A binder for this site has to reconcile two kinds of chemistry. The target, a diguanylate cyclase and metal dependent phosphohydrolase from Halanaerobium (possibly just one domain of it), presents a helical stretch and a set of strands in which hydrophobic side chains lie among charged ones. Covering the former without stranding the latter, stripped of water and of a partner, is the problem.

The target sequence is MLSIFAIYYEDLKYRLKIREEQYQKLFNQSPAGMLLLDKDGTIITVNDSICQYTGYSKEELEGESMFKNLVPIEYKIRAQKSIEDILNGEDKEYIMKTYDKKNKLKYFLMKETKFTQSNFRTAILSMRIDYTDYKIKEEKSDCPLGGR

The starting design, a 68-residue minibinder, is SAEEQVKAHVKEATDLGLDEDFIAEALEVYNRIAKSSSPPFAPLAVQILQFLLMYFLTKQEKEELENQ

Predicted starting complex, target first:
């Protein structure tokens, strides 16, 4: 005969498994690359689109600082300022020029906002959309000679 | 419509027992994304709302399990 505690515990485990599967599916089906960051810029988790866009695996990114692999040197000061601003409630939208793991040029349209987690710890939702093809086409259109 | 989807997601989260403070937080994030000036992000706002509601519910249920 199972105790009331044992029955309640197994029900919680089952519900938690279902919820983890549901949010993971939603997270990974998004065409936007998404990261959750802590207040220090440490990567809590990433979705599949981030891995596809950057060339880094989930294992290479999670638990590491976003400054290690995802923020080019010319953006480091701006990114530090942006974290501070986001934590103070200032959402950020911008285009980031960067390189993936294979050193291929990428342009990402970025949107970043804060949210408060269950333990009153603030986190950052960072979203990116690959804008590379559009940006390259735009740059060619600005050429007076029309690309020979 | 987006309004109908938002109401449905909020109702689902409420019925599943998500704390109203987390629902409010998810809605605040939804509103900030829906007001995005960049065209690709605003259409994602409902999807992000649904994700955050399930993410918060997961966190709440995990905390309940840890308190056992």
């Amino acid at each position: 005969m199972l105790s009331i505690f044992a029955i309640y515990y197994e029900d919680l485990k089952y519900r938690l498994k279902i919820r983890e599967e549901q949010y993971q599916k939603l997270f990974n089906q998004s065409p936007a690359g998404m990261l959750l960051l802590d207040k220090d810029g440490t990567i809590i988790t990433v979705n599949d689109s981030i891995c596809q866009y950057t060339g880094y695996s989930k294992e290479e990114l999670e638990g590491e600082s976003m400054f290690k692999n995802l923020v080019p040197i010319e953006y480091k000061i701006r990114a530090q300022k942006s974290i501070e601003d986001i934590l103070n409630g200032e959402d950020k939208e911008y285009i980031m020029k960067t390189y993936d793991k294979k050193n291929k040029l990428k342009y990402f349209l970025m949107k970043e906002t804060k949210f408060t987690q269950s333990n009153f710890r603030t986190a950052i939702l960072s979203m990116r959309i690959d804008y590379t093809d559009y940006k390259i086409k735009e740059e060619k259109s600005d050429c007076p000679l029309g690309g020979r | 419509s987006a309004e109908e989807q938002v109401k449905a997601h909020v109702k689902e989260a409420t019925d599943l027992g998500l704390d109203e403070d987390f629902i409010a937080e998810a809605l605040e994030v939804y509103n900030r994304i829906a007001k995005s000036s960049s065209p690709p992000f605003a259409p994602l706002a409902v999807q992000i709302l649904q994700f955050l509601l399930m993410y918060f519910l997961t966190k709440q249920e995990k905390e309940e399990l840890e308190n056992q």

All structures and effects on binding described here come from computation, not from experiment.

The binder's second helix and the loop after it lie against the target's strands, while its long third helix runs from those strands along the target's helical stretch. Each candidate carries mutations of the binder and is compared with the current lead, initially the starting design.

In a word, the predicted effect of S37→A is neutral. This loop serine hydrogen bonds to the target's E93 through both its side chain and its backbone. Alanine keeps only the backbone bond, which suggests that the hydroxyl is dispensable, perhaps because the binder's S36 and S38 also engage E93. The mutation is not retained.

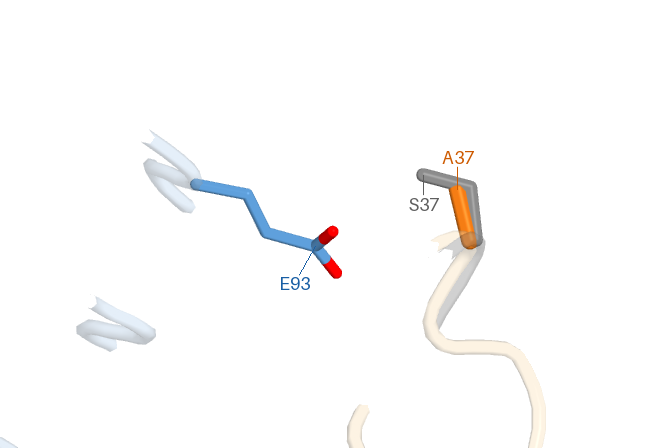
S37→A beside the target's E93, with the old side chain in gray, the new one in orange and target residues in blue, as in all close-ups. Throughout, dashed lines are the polar contacts of just the one model drawn; the text follows the consensus of the predictions, so the two can differ.

Once T58→G + K59→N + E61→F are introduced, the modelled interaction persists essentially unaltered. In the third helix, glycine gives up threonine's packing against the target's E20 and Y23, and asparagine loses a marginal contact with the target's S118. Phenylalanine trades salt bridges to the target's R15 and R19 for packing on those arginines and L16. Losses and gains may offset each other, and the current lead stands.

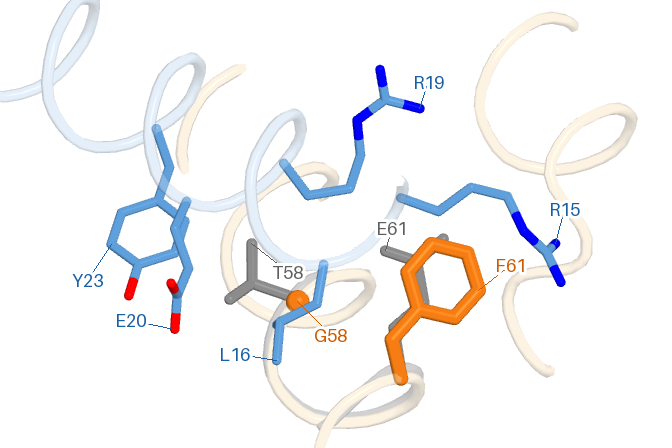
E61→F and T58→G with the target's R15, L16, R19, E20 and Y23.

If I48→Y + F56→H + Q68→F are made, the binder is predicted to bind far worse. The contacts hardly explain why. Y48 still meets the target's M34 and M127, H56 still meets its F115, and the terminal F68 keeps its Y8 and Y9 while exchanging L12 for F5. A larger or more polar ring may fit poorly on a hydrophobic patch, but no single mutation can be blamed, and the set is dropped.

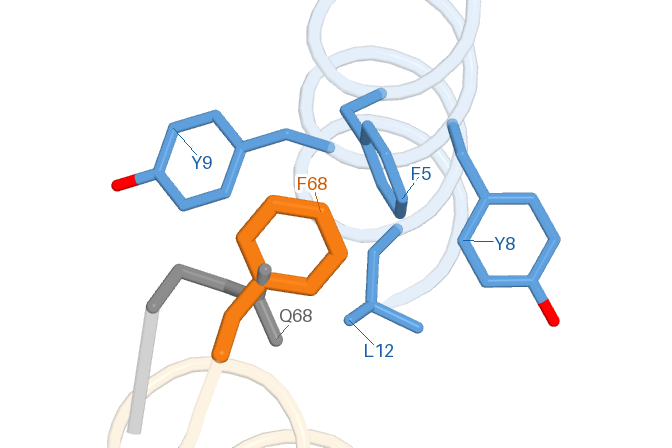
Q68→F with the target's F5, Y8, Y9 and L12.

The computed verdict on F41→E is much worse. Near the start of the third helix, phenylalanine lies across the target's L109, M110, K111, M127 and I129. Glutamate holds no lasting contact, and hydrogen bonds from the binder's S37 and S38 to the target's E93 disappear as well. Since this mutation is made alone, it marks F41 as a likely anchor, on a largely nonpolar surface where a carboxylate would be costly to bury. The phenylalanine stays.

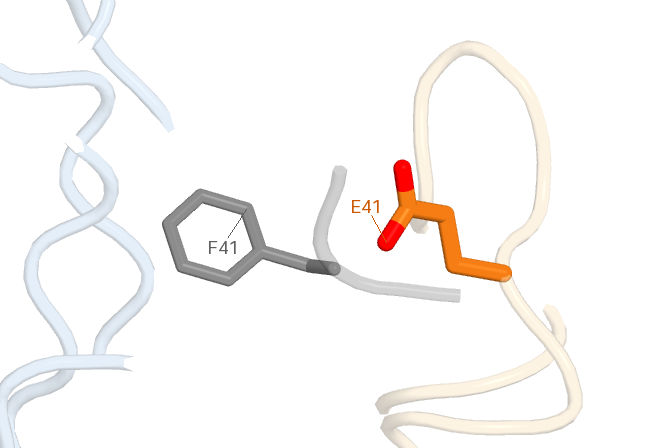
F41→E, with the old binder laid onto the new pose and no target residue near enough to be drawn.

With R32→E + M54→A + L65→N introduced, the predicted interaction weakens sharply. The second-helix arginine forms a salt bridge with the target's D91 and hydrogen bonds to its T113 and the backbone of K114; glutamate instead brings a like charge close to D91. In the third helix, alanine no longer reaches the target's L26, and asparagine abandons leucine's packing on the target's Y9, L12 and K13. Repulsion and lost hydrophobic cover are both plausible causes, and the candidate is discarded.

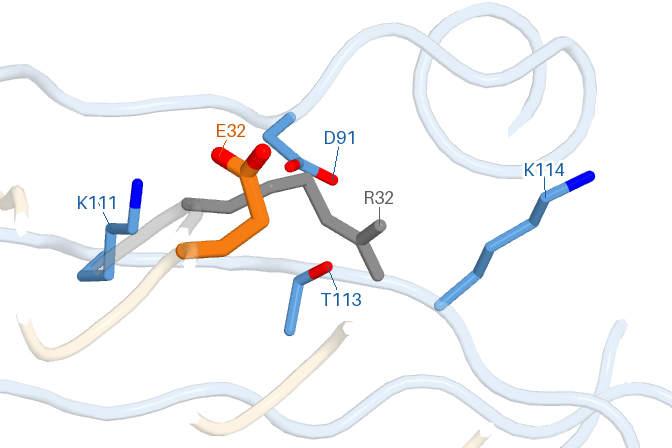
R32→E with the target's D91, K111, T113 and K114.

If F41→Q + M54→W + K62→Y are made, the binder is expected to bind much less well. Glutamine only grazes the target's K111 and I129. Tryptophan extends the packing at position 54 to the target's R19 and Q22, and tyrosine adds a hydrogen bond to its E20, but these do not rescue the candidate, which is set aside. Given the result with glutamate, loss of F41 is the likeliest cause, though it is not isolated here.

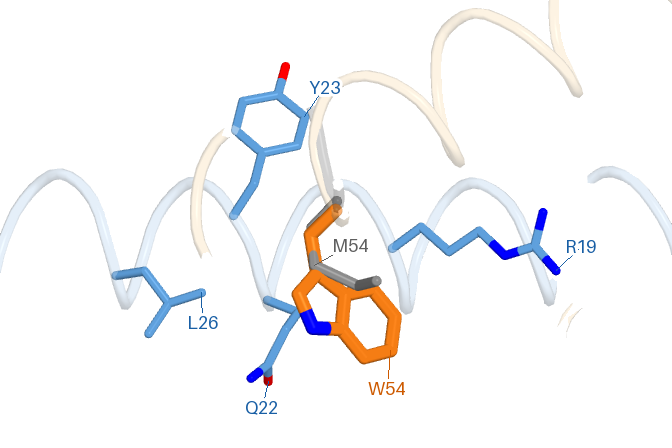
M54→W with the target's R19, Q22, Y23 and L26.

Summed up in a word, S37→D is predicted to be neutral. Aspartate loses both of serine's hydrogen bonds to the target's E93 and remains only at the fringe of that residue. Two neighbouring acids might be expected to repel, but their slight contact may limit the cost. Position 37 again appears to contribute little, and the current lead keeps its serine.

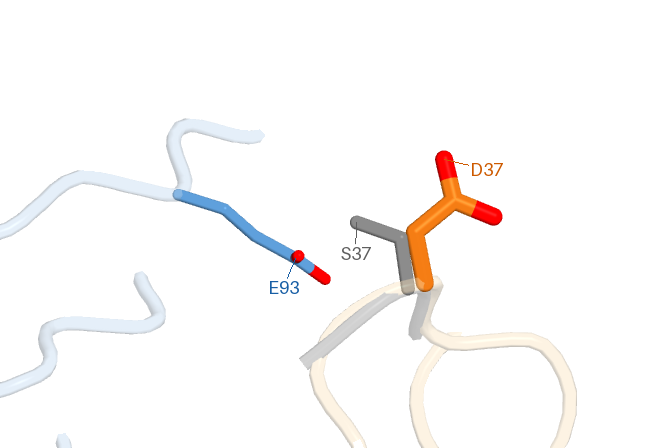
S37→D beside the target's E93.

Once M54→F + E63→Q + E64→K are in place, the computed interaction is about as strong as before. Phenylalanine keeps the target's Y23 and exchanges L26 for Q22. Toward the end of the third helix, Q63 loses a faint contact with the target's S118, and K64 leaves its L12. The binder's E61 also loses its salt bridge to the target's R19. These contacts seem expendable or compensated, and nothing is carried forward.

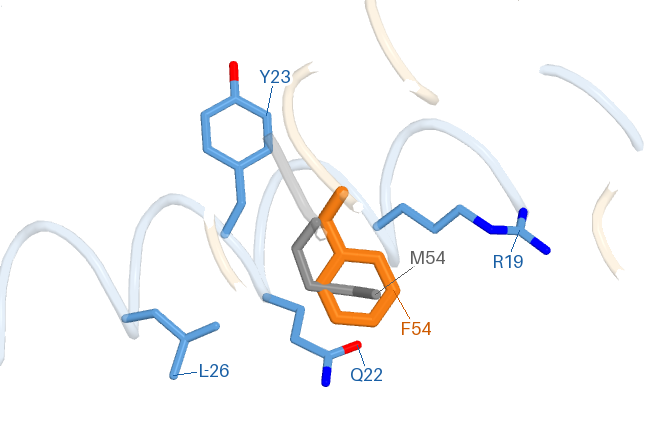
M54→F with the target's R19, Q22, Y23 and L26.

If L16→E + F22→A + I33→V are made, the binder is predicted to bind about equally well. In the first helix, glutamate replaces packing on the target's R19 with a salt bridge. In the second, alanine withdraws from the target's Q117 and S118, and the shorter valine only brushes its K111 and M127. The new ion pair may repay the lost packing, or that packing may matter little. The current lead is unchanged.

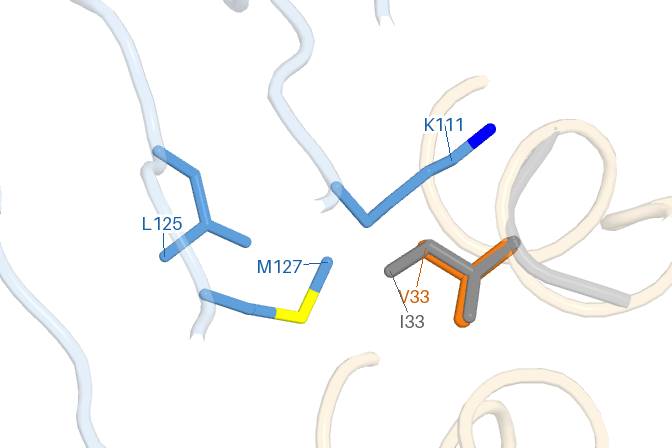
I33→V with the target's K111, L125 and M127.

For E25→R + L44→E + F56→L, the prediction in a word is worse. Arginine shifts position 25 from the target's F115 and T116 to T116 and F120, and its hydrogen bond moves from the backbone of T116 to that of Q117. E44 places a charge at the edge of the target's nonpolar P31, A32 and I129, while L56 keeps the target's F115 and adds Q117 and S118. The binder's P40 also loses its packing on the target's L109 and I129. Disturbance near F41 could be responsible, but the effects cannot be separated, and the set is rejected.

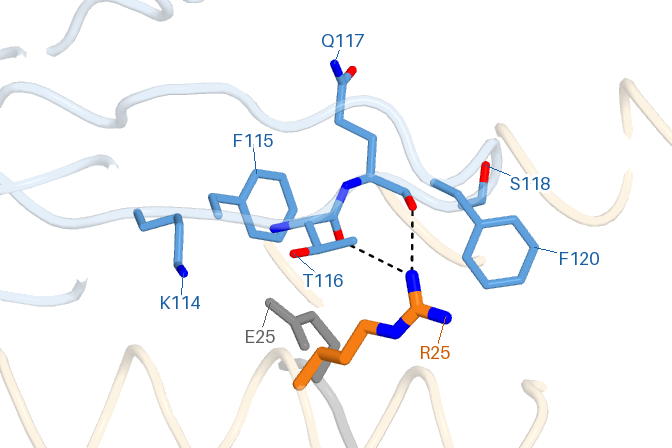
E25→R with the target's K114, F115, T116, Q117, S118 and F120.

After S38→A + E64→K + L65→F are introduced, the modelled interaction holds roughly steady. Alanine loses the side-chain hydrogen bond to the target's E93 but preserves the backbone bond and the packing on its L109. K64 again leaves the target's L12, whereas F65 keeps leucine's partners and adds the target's L16. Position 65 seems to have room for a larger hydrophobic group, but the set brings no net gain and is not adopted.

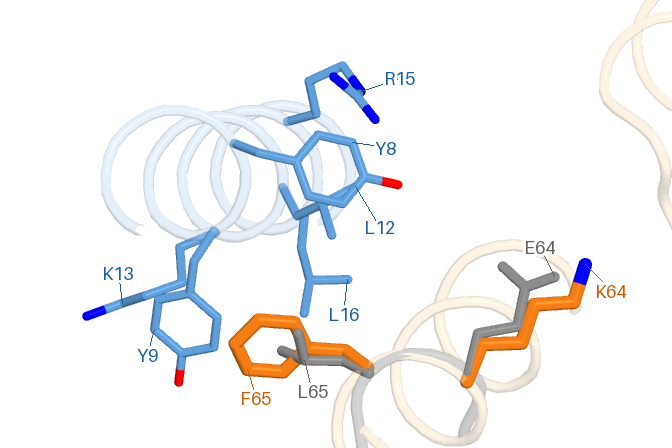
L65→F and E64→K with the target's Y8, Y9, L12, K13, R15 and L16.

If M54→F is made on its own, the binder is expected to bind about as well as before. The ring retains the target's Y23 and this time gives up L26 for R19. Phenylalanine apparently exchanges one patch of the target helix for another of similar value, so methionine remains in the current lead.

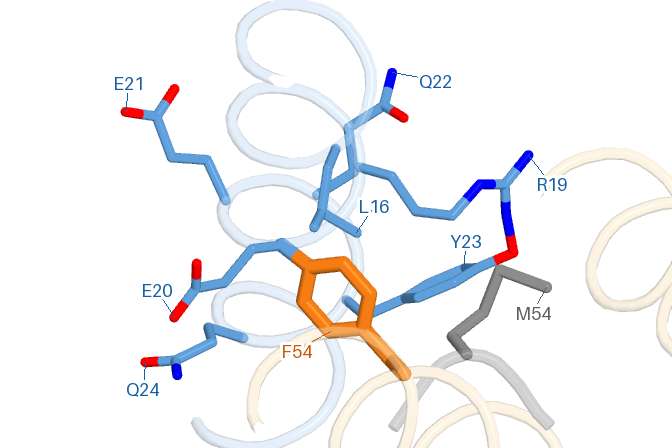
M54→F with the target's L16, R19, E20, E21, Q22, Y23 and Q24.

The one-word summary of E61→L, as computed, is neutral. Salt bridges to the target's R15 and R19 give way to packing against both arginines and L16, much as with phenylalanine. Arginine has a hydrocarbon stem as well as a charged tip, and covering the stem may be worth about as much as pairing with the tip. Glutamate is kept.

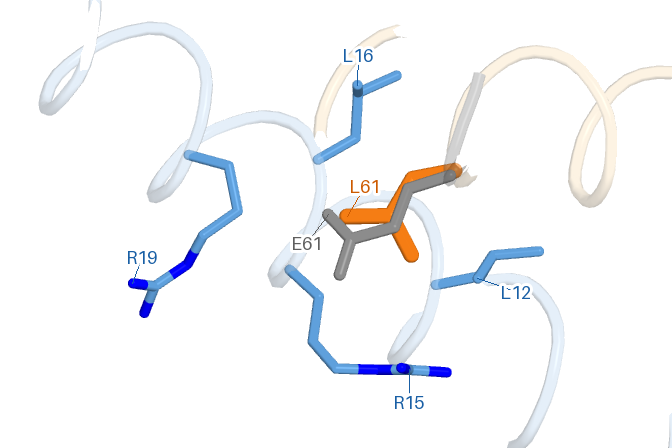
E61→L with the target's L12, R15, L16 and R19.

Once F41→M + I48→E + L57→F are introduced, the predicted interaction weakens greatly. No reliable bound arrangement emerges, so the new contacts cannot be read. The mutations remove the F41 ring, put a charge where isoleucine meets the target's M34 and M127, and enlarge the residue facing its R19. The first two are chemically the more suspect, but this candidate, which is dropped, cannot show whether methionine alone would serve at position 41.

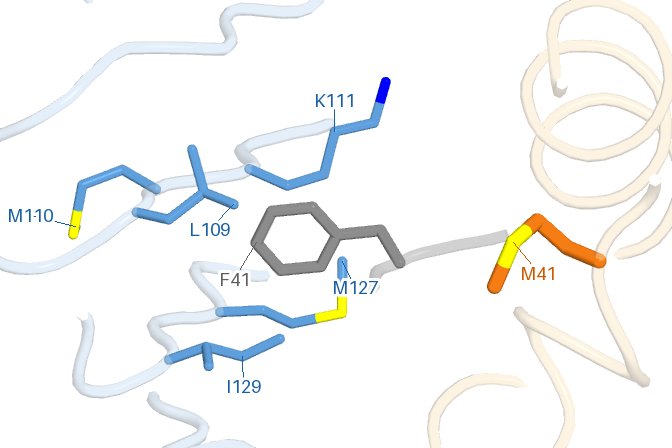
F41→M, with the variant laid onto the earlier design's pose beside the target's L109, M110, K111, M127 and I129.

If T58→Y is made, the binder is predicted to bind better. Threonine packs against the target's E20 and Y23; tyrosine keeps both and also reaches L16 and R19. The gain belongs to this mutation alone and probably reflects broader coverage of the target helix, whose leucine, aromatic ring and long side-chain stems offer nonpolar surface. This candidate becomes the current lead.

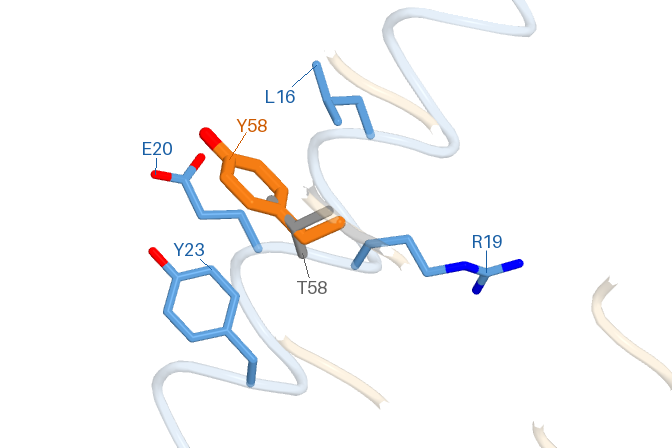
T58→Y with the target's L16, R19, E20 and Y23.

Taken together, F22→D + R32→K + K59→E earn a predicted verdict of better. Aspartate stays against the target's Q117 and S118 and adds hydrogen bonds to the side chain and backbone of S118. Lysine preserves the salt bridge to the target's D91, though not arginine's hydrogen bonds to T113 and K114. E59 packs on the target's Q117 and forms a salt bridge with its R121, while the binder's Y55 loses its hydrogen bond to Q117. A closer polar match to this region is a reasonable explanation, although no mutation can take individual credit. All three join Y58 in the current lead.

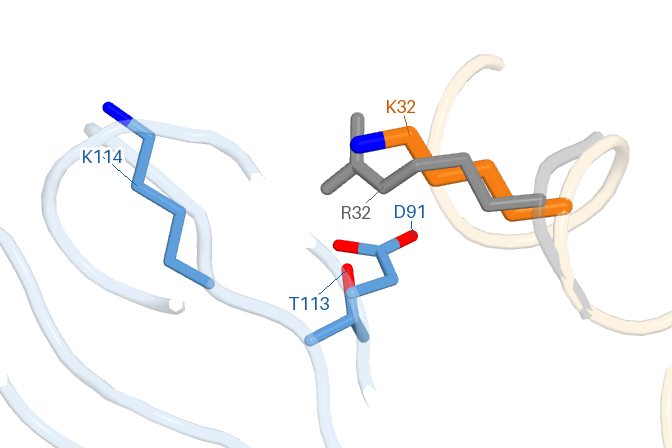
R32→K with the target's D91, T113 and K114.

Once P40→A is introduced, the computed interaction persists with little change. Proline, at the start of the third helix, rests on the target's L109 and I129, which alanine scarcely reaches. Hydrogen bonds from the binder's S37 and S38 to the target's E93 also lapse. The neighbouring F41 presumably does most of the work here, and the mutation is not retained.

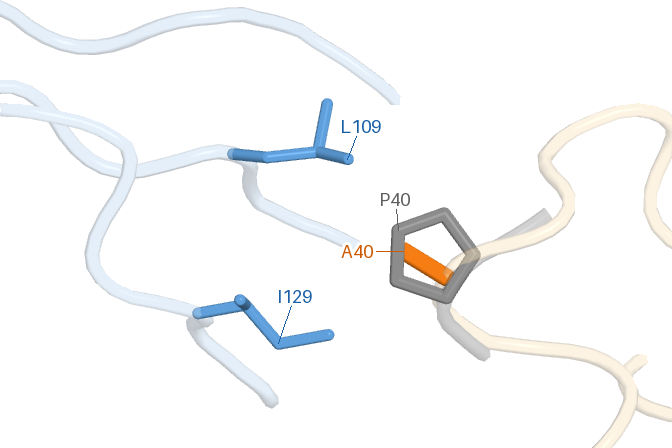
P40→A with the target's L109 and I129.

If Q47→S + Y58→V + E61→L are made, the binder is expected to bind about equally well. Serine loses glutamine's hydrogen bond and packing with the target's S30. Valine reaches the same target residues as tyrosine, and leucine again replaces salt bridges with packing, here on the target's R15 and L16. The binder's K62 gains a salt bridge to the target's E20. Coverage at position 58 may therefore matter more than aromaticity, although the other changes could mask a cost. The current lead stands.

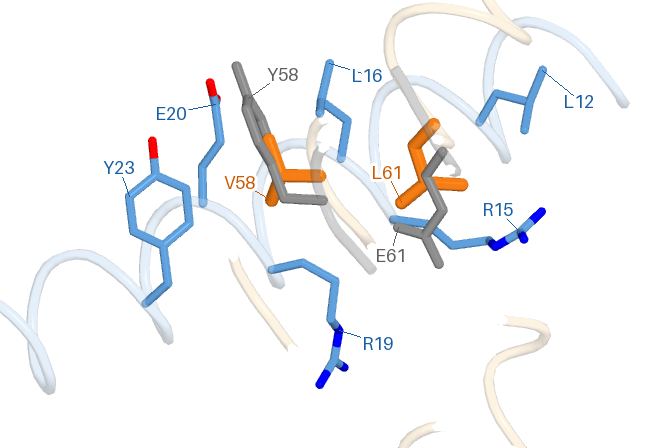
Y58→V and E61→L with the target's L12, R15, L16, R19, E20 and Y23.

In a word, A2→S + Q47→N + M54→Y come out neutral in the prediction. Position 2, in the first helix, stays clear of the target. Asparagine moves the hydrogen bond at position 47 from the target's S30 to the backbone of its L26, and tyrosine keeps the target's Y23 and L26 while adding Q22. Extra bulk at position 54 again brings no evident advantage, and the set is not adopted.

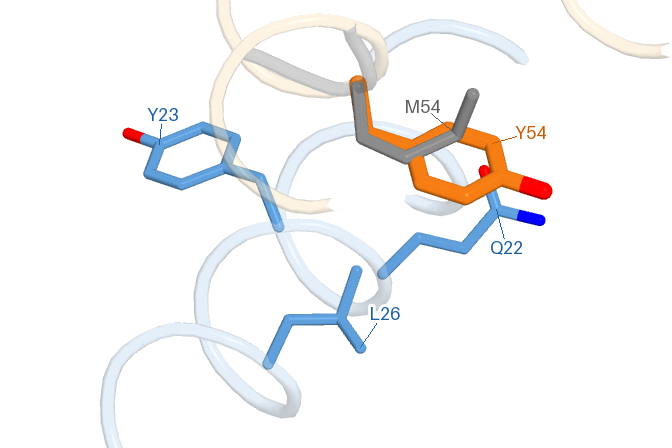
M54→Y with the target's Q22, Y23 and L26.

The best design overall carries F22→D + R32→K + T58→Y + K59→E. It is predicted to bind better than the starting design, and its interface is modelled with confidence.

Its sequence is SAEEQVKAHVKEATDLGLDEDDIAEALEVYNKIAKSSSPPFAPLAVQILQFLLMYFLYEQEKEELENQ

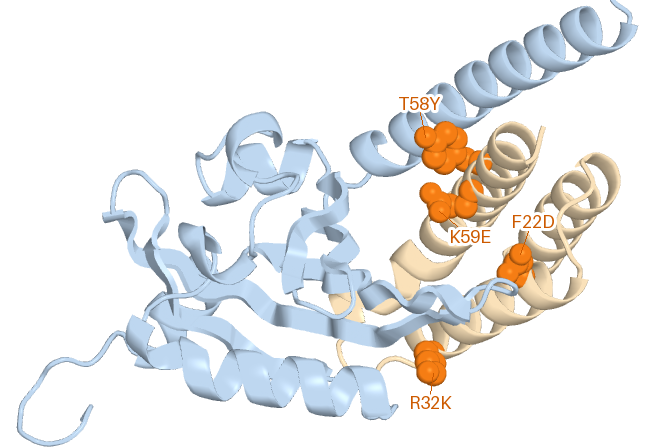
The whole final complex, with the target in pale blue, the binder in pale orange and the side chains that differ from the start as orange spheres.

The predictions favor a binder that holds the target's strands and helical stretch through hydrophobic side chains on its third helix. The clearest requirement is at binder position 41, where phenylalanine covers the target surface around L109, M127 and I129. The binder's I48, on the target's M34 and M127, is also worth preserving, though it is altered only in combination. At binder position 58 the models favor a side chain that spans the target's L16, R19, E20 and Y23, with tyrosine the best supported. The binder's F51 and Y55 flank the target's Y23 but remain untested.

Around this core, the predictions favor complementary polar groups, supported as a set: a positive residue at binder position 32 facing the target's D91, aspartate at 22 beside its S118, and glutamate at 59 facing its R121. There is latitude at binder positions 37 and 40; position 54 accepts methionine, phenylalanine or tyrosine, and position 61 either an acid or a hydrophobic residue. What the models discourage most clearly is replacing F41 with a charged or polar residue. On the weaker evidence of combined mutations, they also argue against acids at binder positions 32, 44 and 48, and against stripping hydrophobic cover from positions 54 and 65.